A minibinder for a DUF2383 domain-containing protein from Aestuariibaculum

The surface that the binder covers on this DUF2383 domain-containing protein from Aestuariibaculum is formed by neighbouring helices and an extended loop. The helices present aliphatic and aromatic side chains interspersed with charged ones, while the loop exposes a proline and a stretch of backbone.

The target sequence is: MNSGRVFYKVNELLVFNSGVEKVYLEAYDSVENEELKTFFNERAFERNQFSKDLKTEMESIEDKSSQPAGLSTNFYEIWRNFRNLILMDNENGLLNEVYRLKEVSVEMYNQLLMEPNLPLSVCKLLGKQRDSIQASMNTMKRELTLVY

The starting design, a minibinder of 63 residues, is: EEEEFDEFFELLEDADDFDEAFDVLLEMLFENDDIQIFISDLGDDSFKVIIEDFDGNKLFEKN

The two are predicted to dock like this:
Amino acid sequence: MNSGRVFYKVNELLVFNSGVEKVYLEAYDSVENEELKTFFNERAFERNQFSKDLKTEMESIEDKSSQPAGLSTNFYEIWRNFRNLILMDNENGLLNEVYRLKEVSVEMYNQLLMEPNLPLSVCKLLGKQRDSIQASMNTMKRELTLVY
Amino acid sequence: EEEEFDEFFELLEDADDFDEAFDVLLEMLFENDDIQIFISDLGDDSFKVIIEDFDGNKLFEKN
């Protein structure tokens, strides 16, 4: 019934989304191409909304955990690759890394959705956010192919 | 080293919310690849931060 585990796992995803938002904001600040600036700004806004919605949902979870969540090893690697690609002014590399980040995101959502005892409202929110990321991956793949 | 981190730790102590703390932590991570970061957004502008090295030594904690 009460599960500090559910709270912890949702918090882990919130922390991940907040980190991803900041990665996108840094890319927004660094790129000069206006289409890329718009792209990263929209991606950052999307992750900001994901984090806010997760935070709201966590308030309804009865058994809360005080344990802080660590960032995943995959996030550390992607984030450092992102910054290096920004420093190299490698815009195509950045977009490829965004696609990889979305793949990791979907995987984290799917793993959390496999947890037993998730409240229905949590499941619905996670599915909605995951599906949004998947849809943007499909759009991005078509656009990257067309540009080059 | 703890003295190399003192400026970051002061910024973390002064951070008003999860978002400000997270900005500082990400900058620390960029400059240092020998630390791990644990953070929680606990709601109502509450957050918790722990920084460790990979040997498990706690370098910083804020509740």

The binder meets the target mainly through its second helix and first strand. Every structure and binding outcome described here is computed rather than measured. Each step is compared with the parent, meaning the best design up to that point.

The first step changes leucine 29 to valine in the binder's second helix, where the leucine rests against target Tyr76 and Trp79 and its backbone hydrogen bonds to Arg80. As a result of this replacement, predicted affinity holds, and the parent is retained. Of those partners, valine keeps only Tyr76, which suggests that the other contacts made here are dispensable.

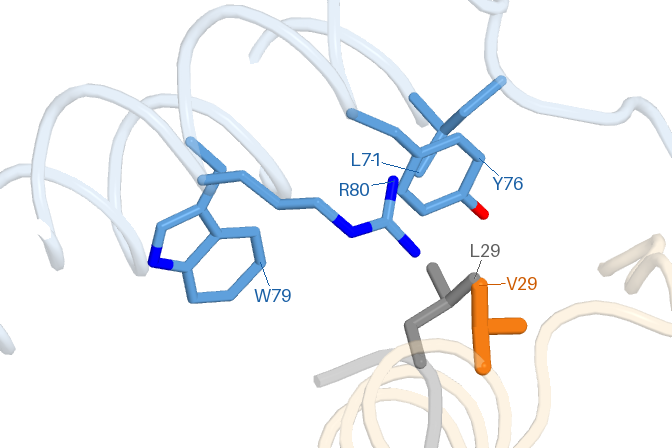
Leucine 29 to valine, with the old side chain in gray, the new one in orange, and target Leu71, Tyr76, Trp79 and Arg80 in blue. In every panel, a dashed line is a polar contact in that particular model; the discussion ignores those that don't recur across predictions.

The second step changes aspartate 41 to phenylalanine in the binder's first strand, where the aspartate forms a salt bridge with target Lys55. This greatly stabilizes the modelled complex, and the variant becomes the parent. The ring lies against target Leu14, Lys55 and Met58, and its backbone hydrogen bonds to Asn11. Binder Asp19 meanwhile switches its salt bridge from target Lys22 to Lys55. The ring probably buries a hydrophobic patch that a small, charged side chain cannot cover.

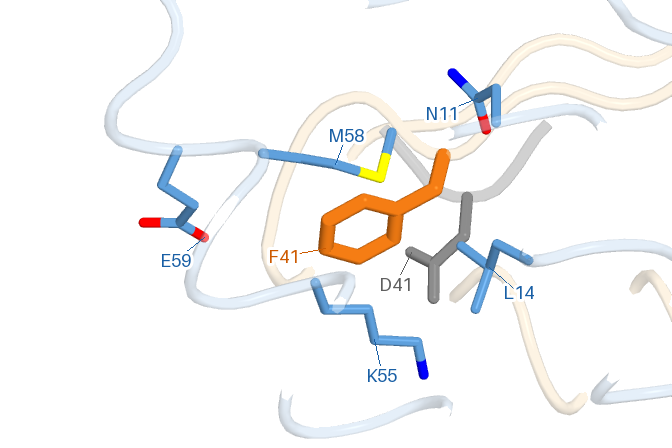
Aspartate 41 to phenylalanine, with target Asn11, Leu14, Lys55, Met58 and Glu59.

The third step combines aspartate 23 to serine with leucine 42 to histidine. The helical aspartate pairs with target Lys22, and the strand leucine touches target Phe7 and Ser66. The combination is predicted to be unfavorable for binding and is dropped. Histidine keeps the leucine's partners, whereas serine hardly reaches the lysine. The lost salt bridge is a plausible cause, although the two effects cannot be separated.

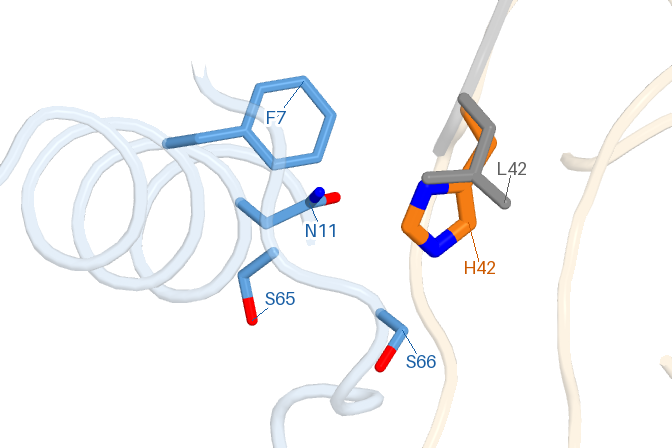
Leucine 42 to histidine, with target Phe7, Asn11, Ser65 and Ser66.

The fourth step changes serine 40 to alanine, at a strand position that in the parent lies against target Pro68. Introduced into this binder, alanine is an improvement for predicted binding and is carried forward. It touches the same proline and gains no new partner, so the contacts do not explain the result. A methyl group may simply suit the nonpolar ring better than a hydroxyl does.

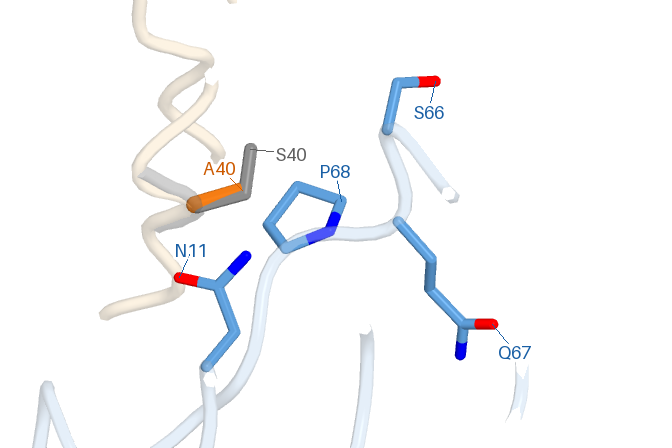
Serine 40 to alanine, with target Asn11, Ser66, Gln67 and Pro68.

The fifth step changes phenylalanine 18 to tyrosine in the second helix, where the ring contacts target Leu14 and Val15. Computed affinity stays about the same as a result, and the parent stands. Tyrosine preserves both contacts, reaches target Lys55 and hydrogen bonds to Ser18. The new bond may only repay the cost of removing water from the hydroxyl.

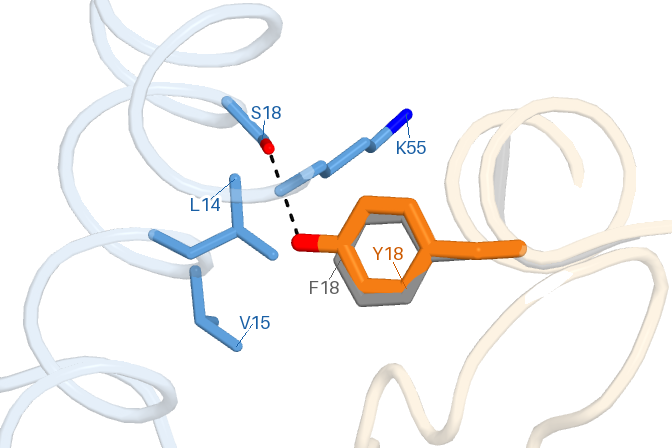
Phenylalanine 18 to tyrosine, with target Leu14, Val15, Ser18 and Lys55.

The sixth step changes phenylalanine 38 to tyrosine, where the strand's ring covers target Pro68, Ala69 and Gly70. This leaves the predicted stability of the complex essentially unchanged and is not adopted. Tyrosine covers the same loop residues, its hydroxyl apparently adding little.

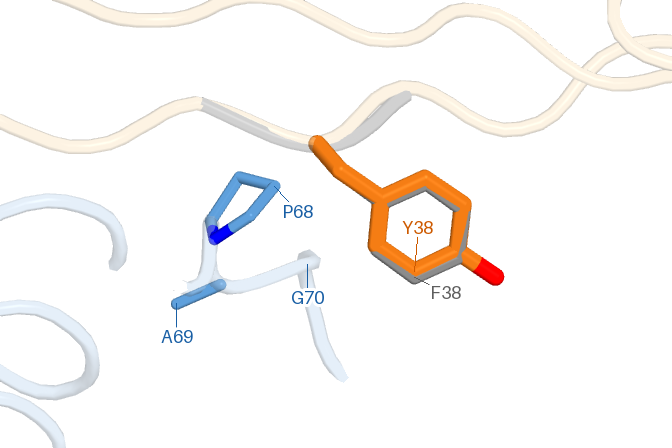
Phenylalanine 38 to tyrosine, with target Pro68, Ala69 and Gly70.

The seventh step changes isoleucine 37 to proline, at a strand position touching target Leu71. The replacement is neutral for predicted binding, so isoleucine stays. Proline only grazes target Ala69, Gly70 and Leu71, which implies that close packing here contributes little.

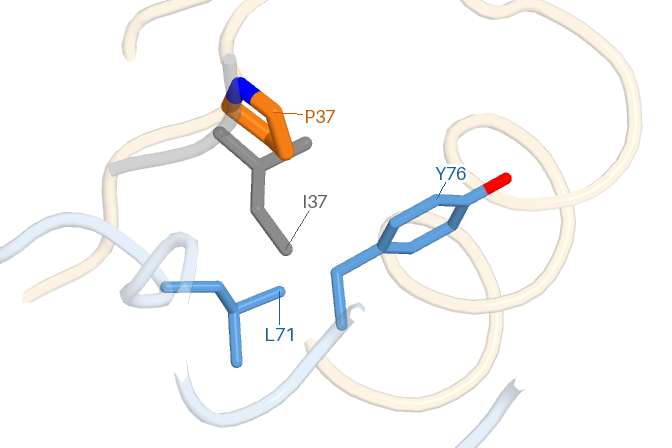
Isoleucine 37 to proline, with target Leu71 and Tyr76.

The eighth step changes isoleucine 50 to valine in the binder's second strand, where the isoleucine contacts target Pro68. In this binder, valine is expected to be a neutral change for binding, and it is not kept. The shorter side chain still reaches the proline, which probably accounts for the tolerance.

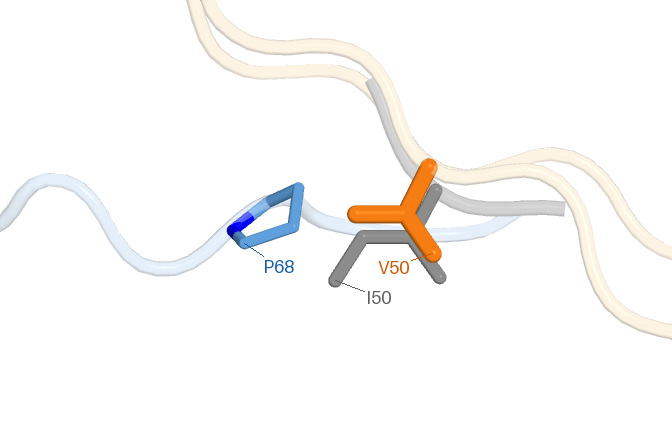
Isoleucine 50 to valine, with target Pro68.

The ninth step pairs phenylalanine 22 to alanine with phenylalanine 38 to tryptophan. The first ring extends from the binder's helix to target Ser18 and Gly19, and the second covers the target loop from Pro68 to Gly70. With both replacements, predicted affinity holds, and the parent is unchanged. Alanine makes no lasting contact, while tryptophan keeps the loop covered. Binder Leu26 takes over the vacated surface, and binder Glu27 replaces Asp23 as the partner of target Lys22, a rearrangement that may compensate for the missing ring.

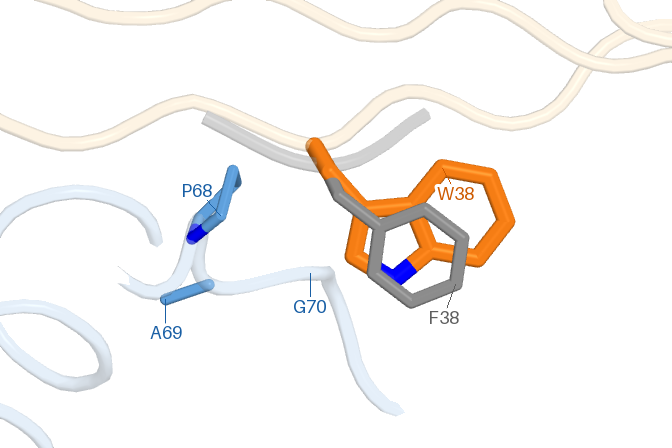
Phenylalanine 38 to tryptophan, with target Pro68, Ala69 and Gly70.

The tenth step changes leucine 42 to phenylalanine, where the strand meets target Phe7 and Ser66. This destabilizes the modelled complex and is discarded. The ring retains both partners and adds target Ser65, so the contacts offer no clear explanation. An aromatic side chain may fit this site less comfortably than leucine, which would also agree with the earlier histidine variant.

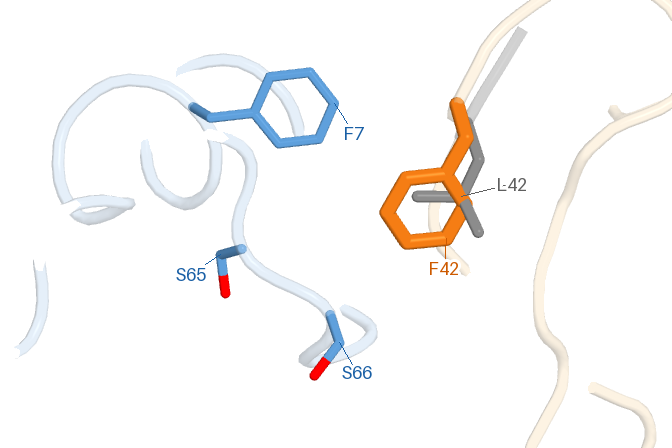
Leucine 42 to phenylalanine, with target Phe7, Ser65 and Ser66.

The eleventh step combines phenylalanine 38 to valine with isoleucine 39 to proline. The phenylalanine covers target Pro68 to Gly70, while the isoleucine touches target Val15 and shares a backbone hydrogen bond with Ala69. The pair is predicted to be strongly unfavorable for binding and is rejected. The variant cannot be placed reliably on the target, so its contacts are unknown. Proline lacks an amide hydrogen and may disrupt the pairing of strand and loop, though loss of the neighbouring ring could also contribute.

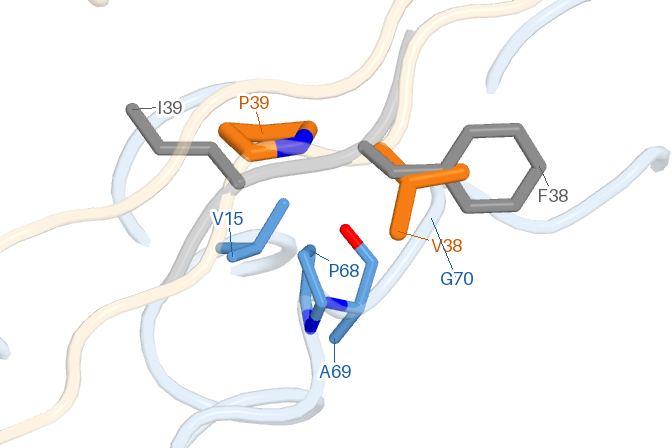
Isoleucine 39 to proline and phenylalanine 38 to valine, laid onto the parent's pose, with target Val15, Pro68, Ala69 and Gly70.

The twelfth step pairs isoleucine 37 to valine with phenylalanine 41 to aspartate. The isoleucine touches target Leu71, and the phenylalanine engages target Asn11, Leu14, Lys55 and Met58. Introduced together, these are a large setback for predicted binding, and neither is kept. Valine only brushes the loop, and aspartate contacts target Lys55 alone, through a salt bridge. Since position 37 tolerates proline, the missing ring is the likelier cause, although this step does not isolate it.

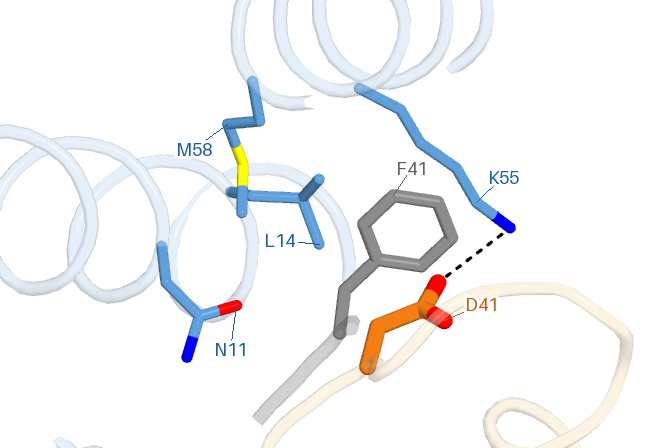
Phenylalanine 41 to aspartate, with target Asn11, Leu14, Lys55 and Met58.

The thirteenth step changes aspartate 23 to leucine, at the helix position that forms a salt bridge with target Lys22. As a result, predicted affinity decreases, and aspartate stays. Leucine lies against the lysine but offers nothing to its charged tip, suggesting that nonpolar contact cannot replace a polar interaction here.

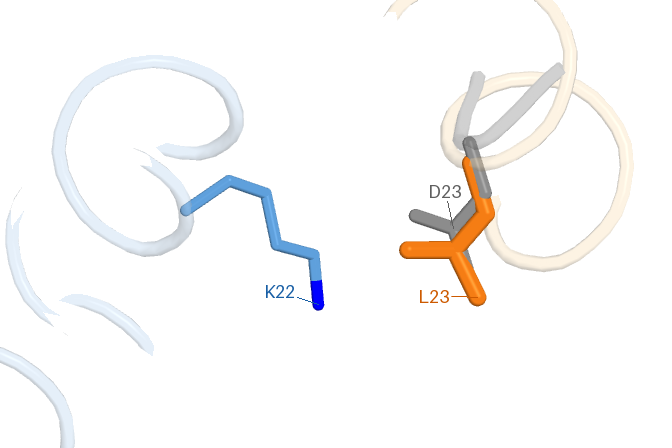
Aspartate 23 to leucine, with target Lys22.

The fourteenth step changes phenylalanine 41 to aspartate alone, at the strand position that meets target Asn11, Leu14, Lys55 and Met58. This greatly destabilizes the modelled complex, and the parent is retained. Aspartate makes only the salt bridge to target Lys55. This replacement is thus sufficient for a large loss without any change at binder position 37, probably because it uncovers the hydrophobic patch.

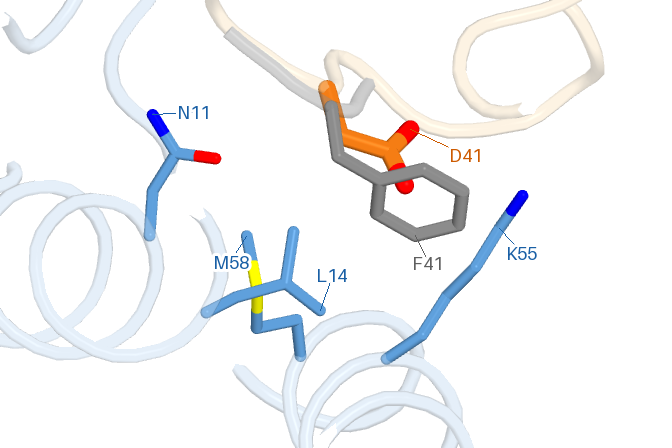
Phenylalanine 41 to aspartate, beside target Asn11, Leu14, Lys55 and Met58.

The fifteenth step changes phenylalanine 41 to methionine, starting from the same contacts. Methionine is strongly unfavorable for computed binding and is set aside. It reaches target Leu14 and Lys55 but loses Met58 and the backbone hydrogen bond to Asn11. Hydrophobicity alone therefore seems insufficient, and the breadth and rigidity of the ring probably matter.

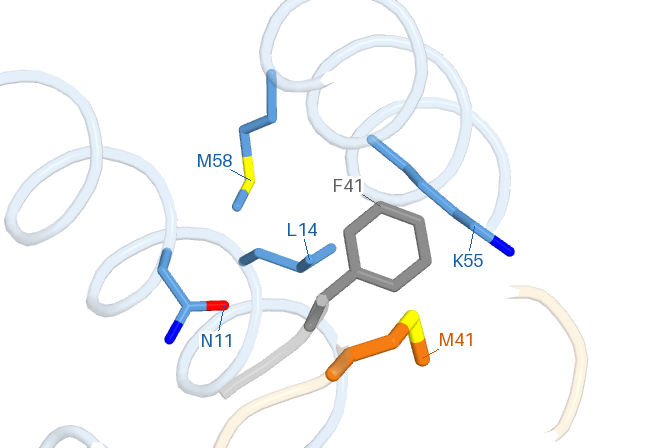
Phenylalanine 41 to methionine, with target Asn11, Leu14, Lys55 and Met58.

The sixteenth step combines leucine 26 to phenylalanine with phenylalanine 30 to lysine, both in the second helix. The leucine touches target Lys22 and Trp79, and the original phenylalanine touches target Trp79 and Arg83. Introduced into this binder, the pair improves predicted binding and gives the new parent. Binder Phe26 keeps the leucine's partners and adds target Phe75, while binder Lys30 retains only target Trp79. Fuller aromatic packing may be responsible, but neither replacement can be credited alone.

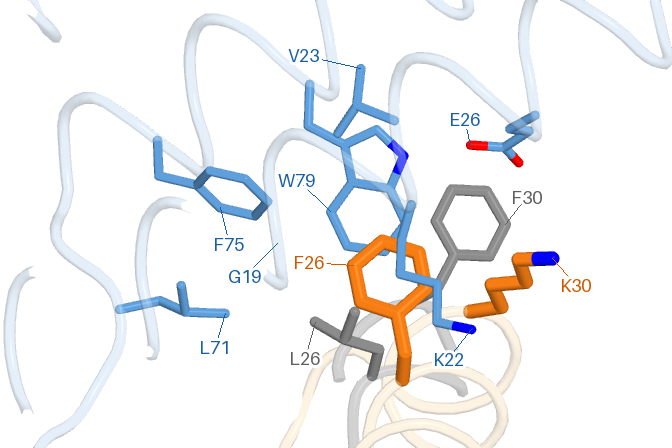
Leucine 26 to phenylalanine and phenylalanine 30 to lysine, with target residues including Lys22, Glu26, Phe75 and Trp79.

The seventeenth step changes aspartate 23 to glutamine, where the aspartate still pairs with target Lys22. Predicted affinity holds after this replacement, and the parent stands. Glutamine hydrogen bonds to the lysine, and binder Phe26 exchanges target Phe75 for Val23. Taken with the serine and leucine variants, this suggests that a polar group able to reach the lysine is enough, even without a charge.

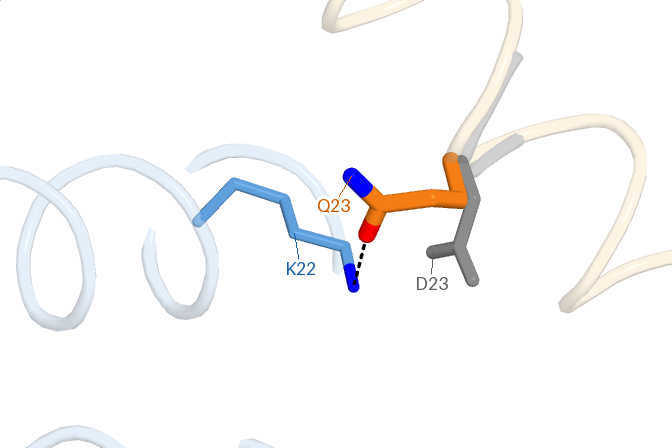
Aspartate 23 to glutamine, with target Lys22.

The best design overall comes from the sixteenth step. It carries aspartate 41 to phenylalanine, serine 40 to alanine, leucine 26 to phenylalanine and phenylalanine 30 to lysine. Its interface is modelled with confidence, and it is predicted to bind far better than the starting design.

Its sequence is: EEEEFDEFFELLEDADDFDEAFDVLFEMLKENDDIQIFIAFLGDDSFKVIIEDFDGNKLFEKN

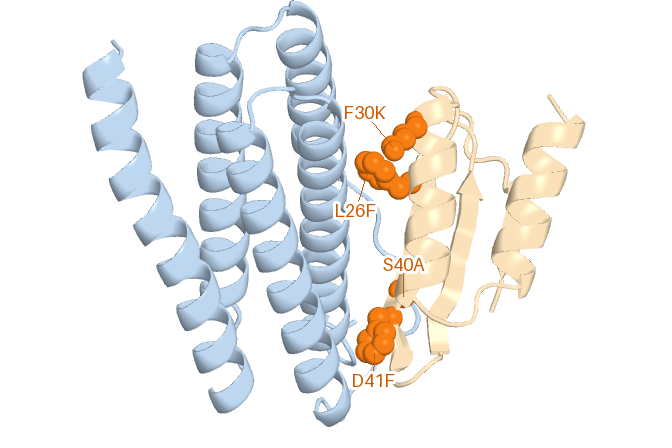
The whole final complex, with the target in pale blue, the binder in pale orange, and side chains that differ from the start as orange spheres.

Above all, the predictions favor phenylalanine at binder position 41, against target Leu14, Lys55 and Met58. Along the same strand they favor alanine at 40 beside target Pro68 and leucine at 42, and they accept phenylalanine or tyrosine at 38, as well as tryptophan in the one pairing tried. Binder Ile39 supplies a backbone hydrogen bond to target Ala69 that appears worth preserving. On the binder's helix they favor aspartate or glutamine at 23 to engage target Lys22, and Phe26 together with Lys30 near target Phe75 and Trp79. Binder positions 18, 29, 37 and 50 each tolerate a replacement without gain. The predictions argue against aspartate or methionine at 41, phenylalanine at 42, leucine at 23, serine at 23 combined with histidine at 42, and valine at 38 combined with proline at 39.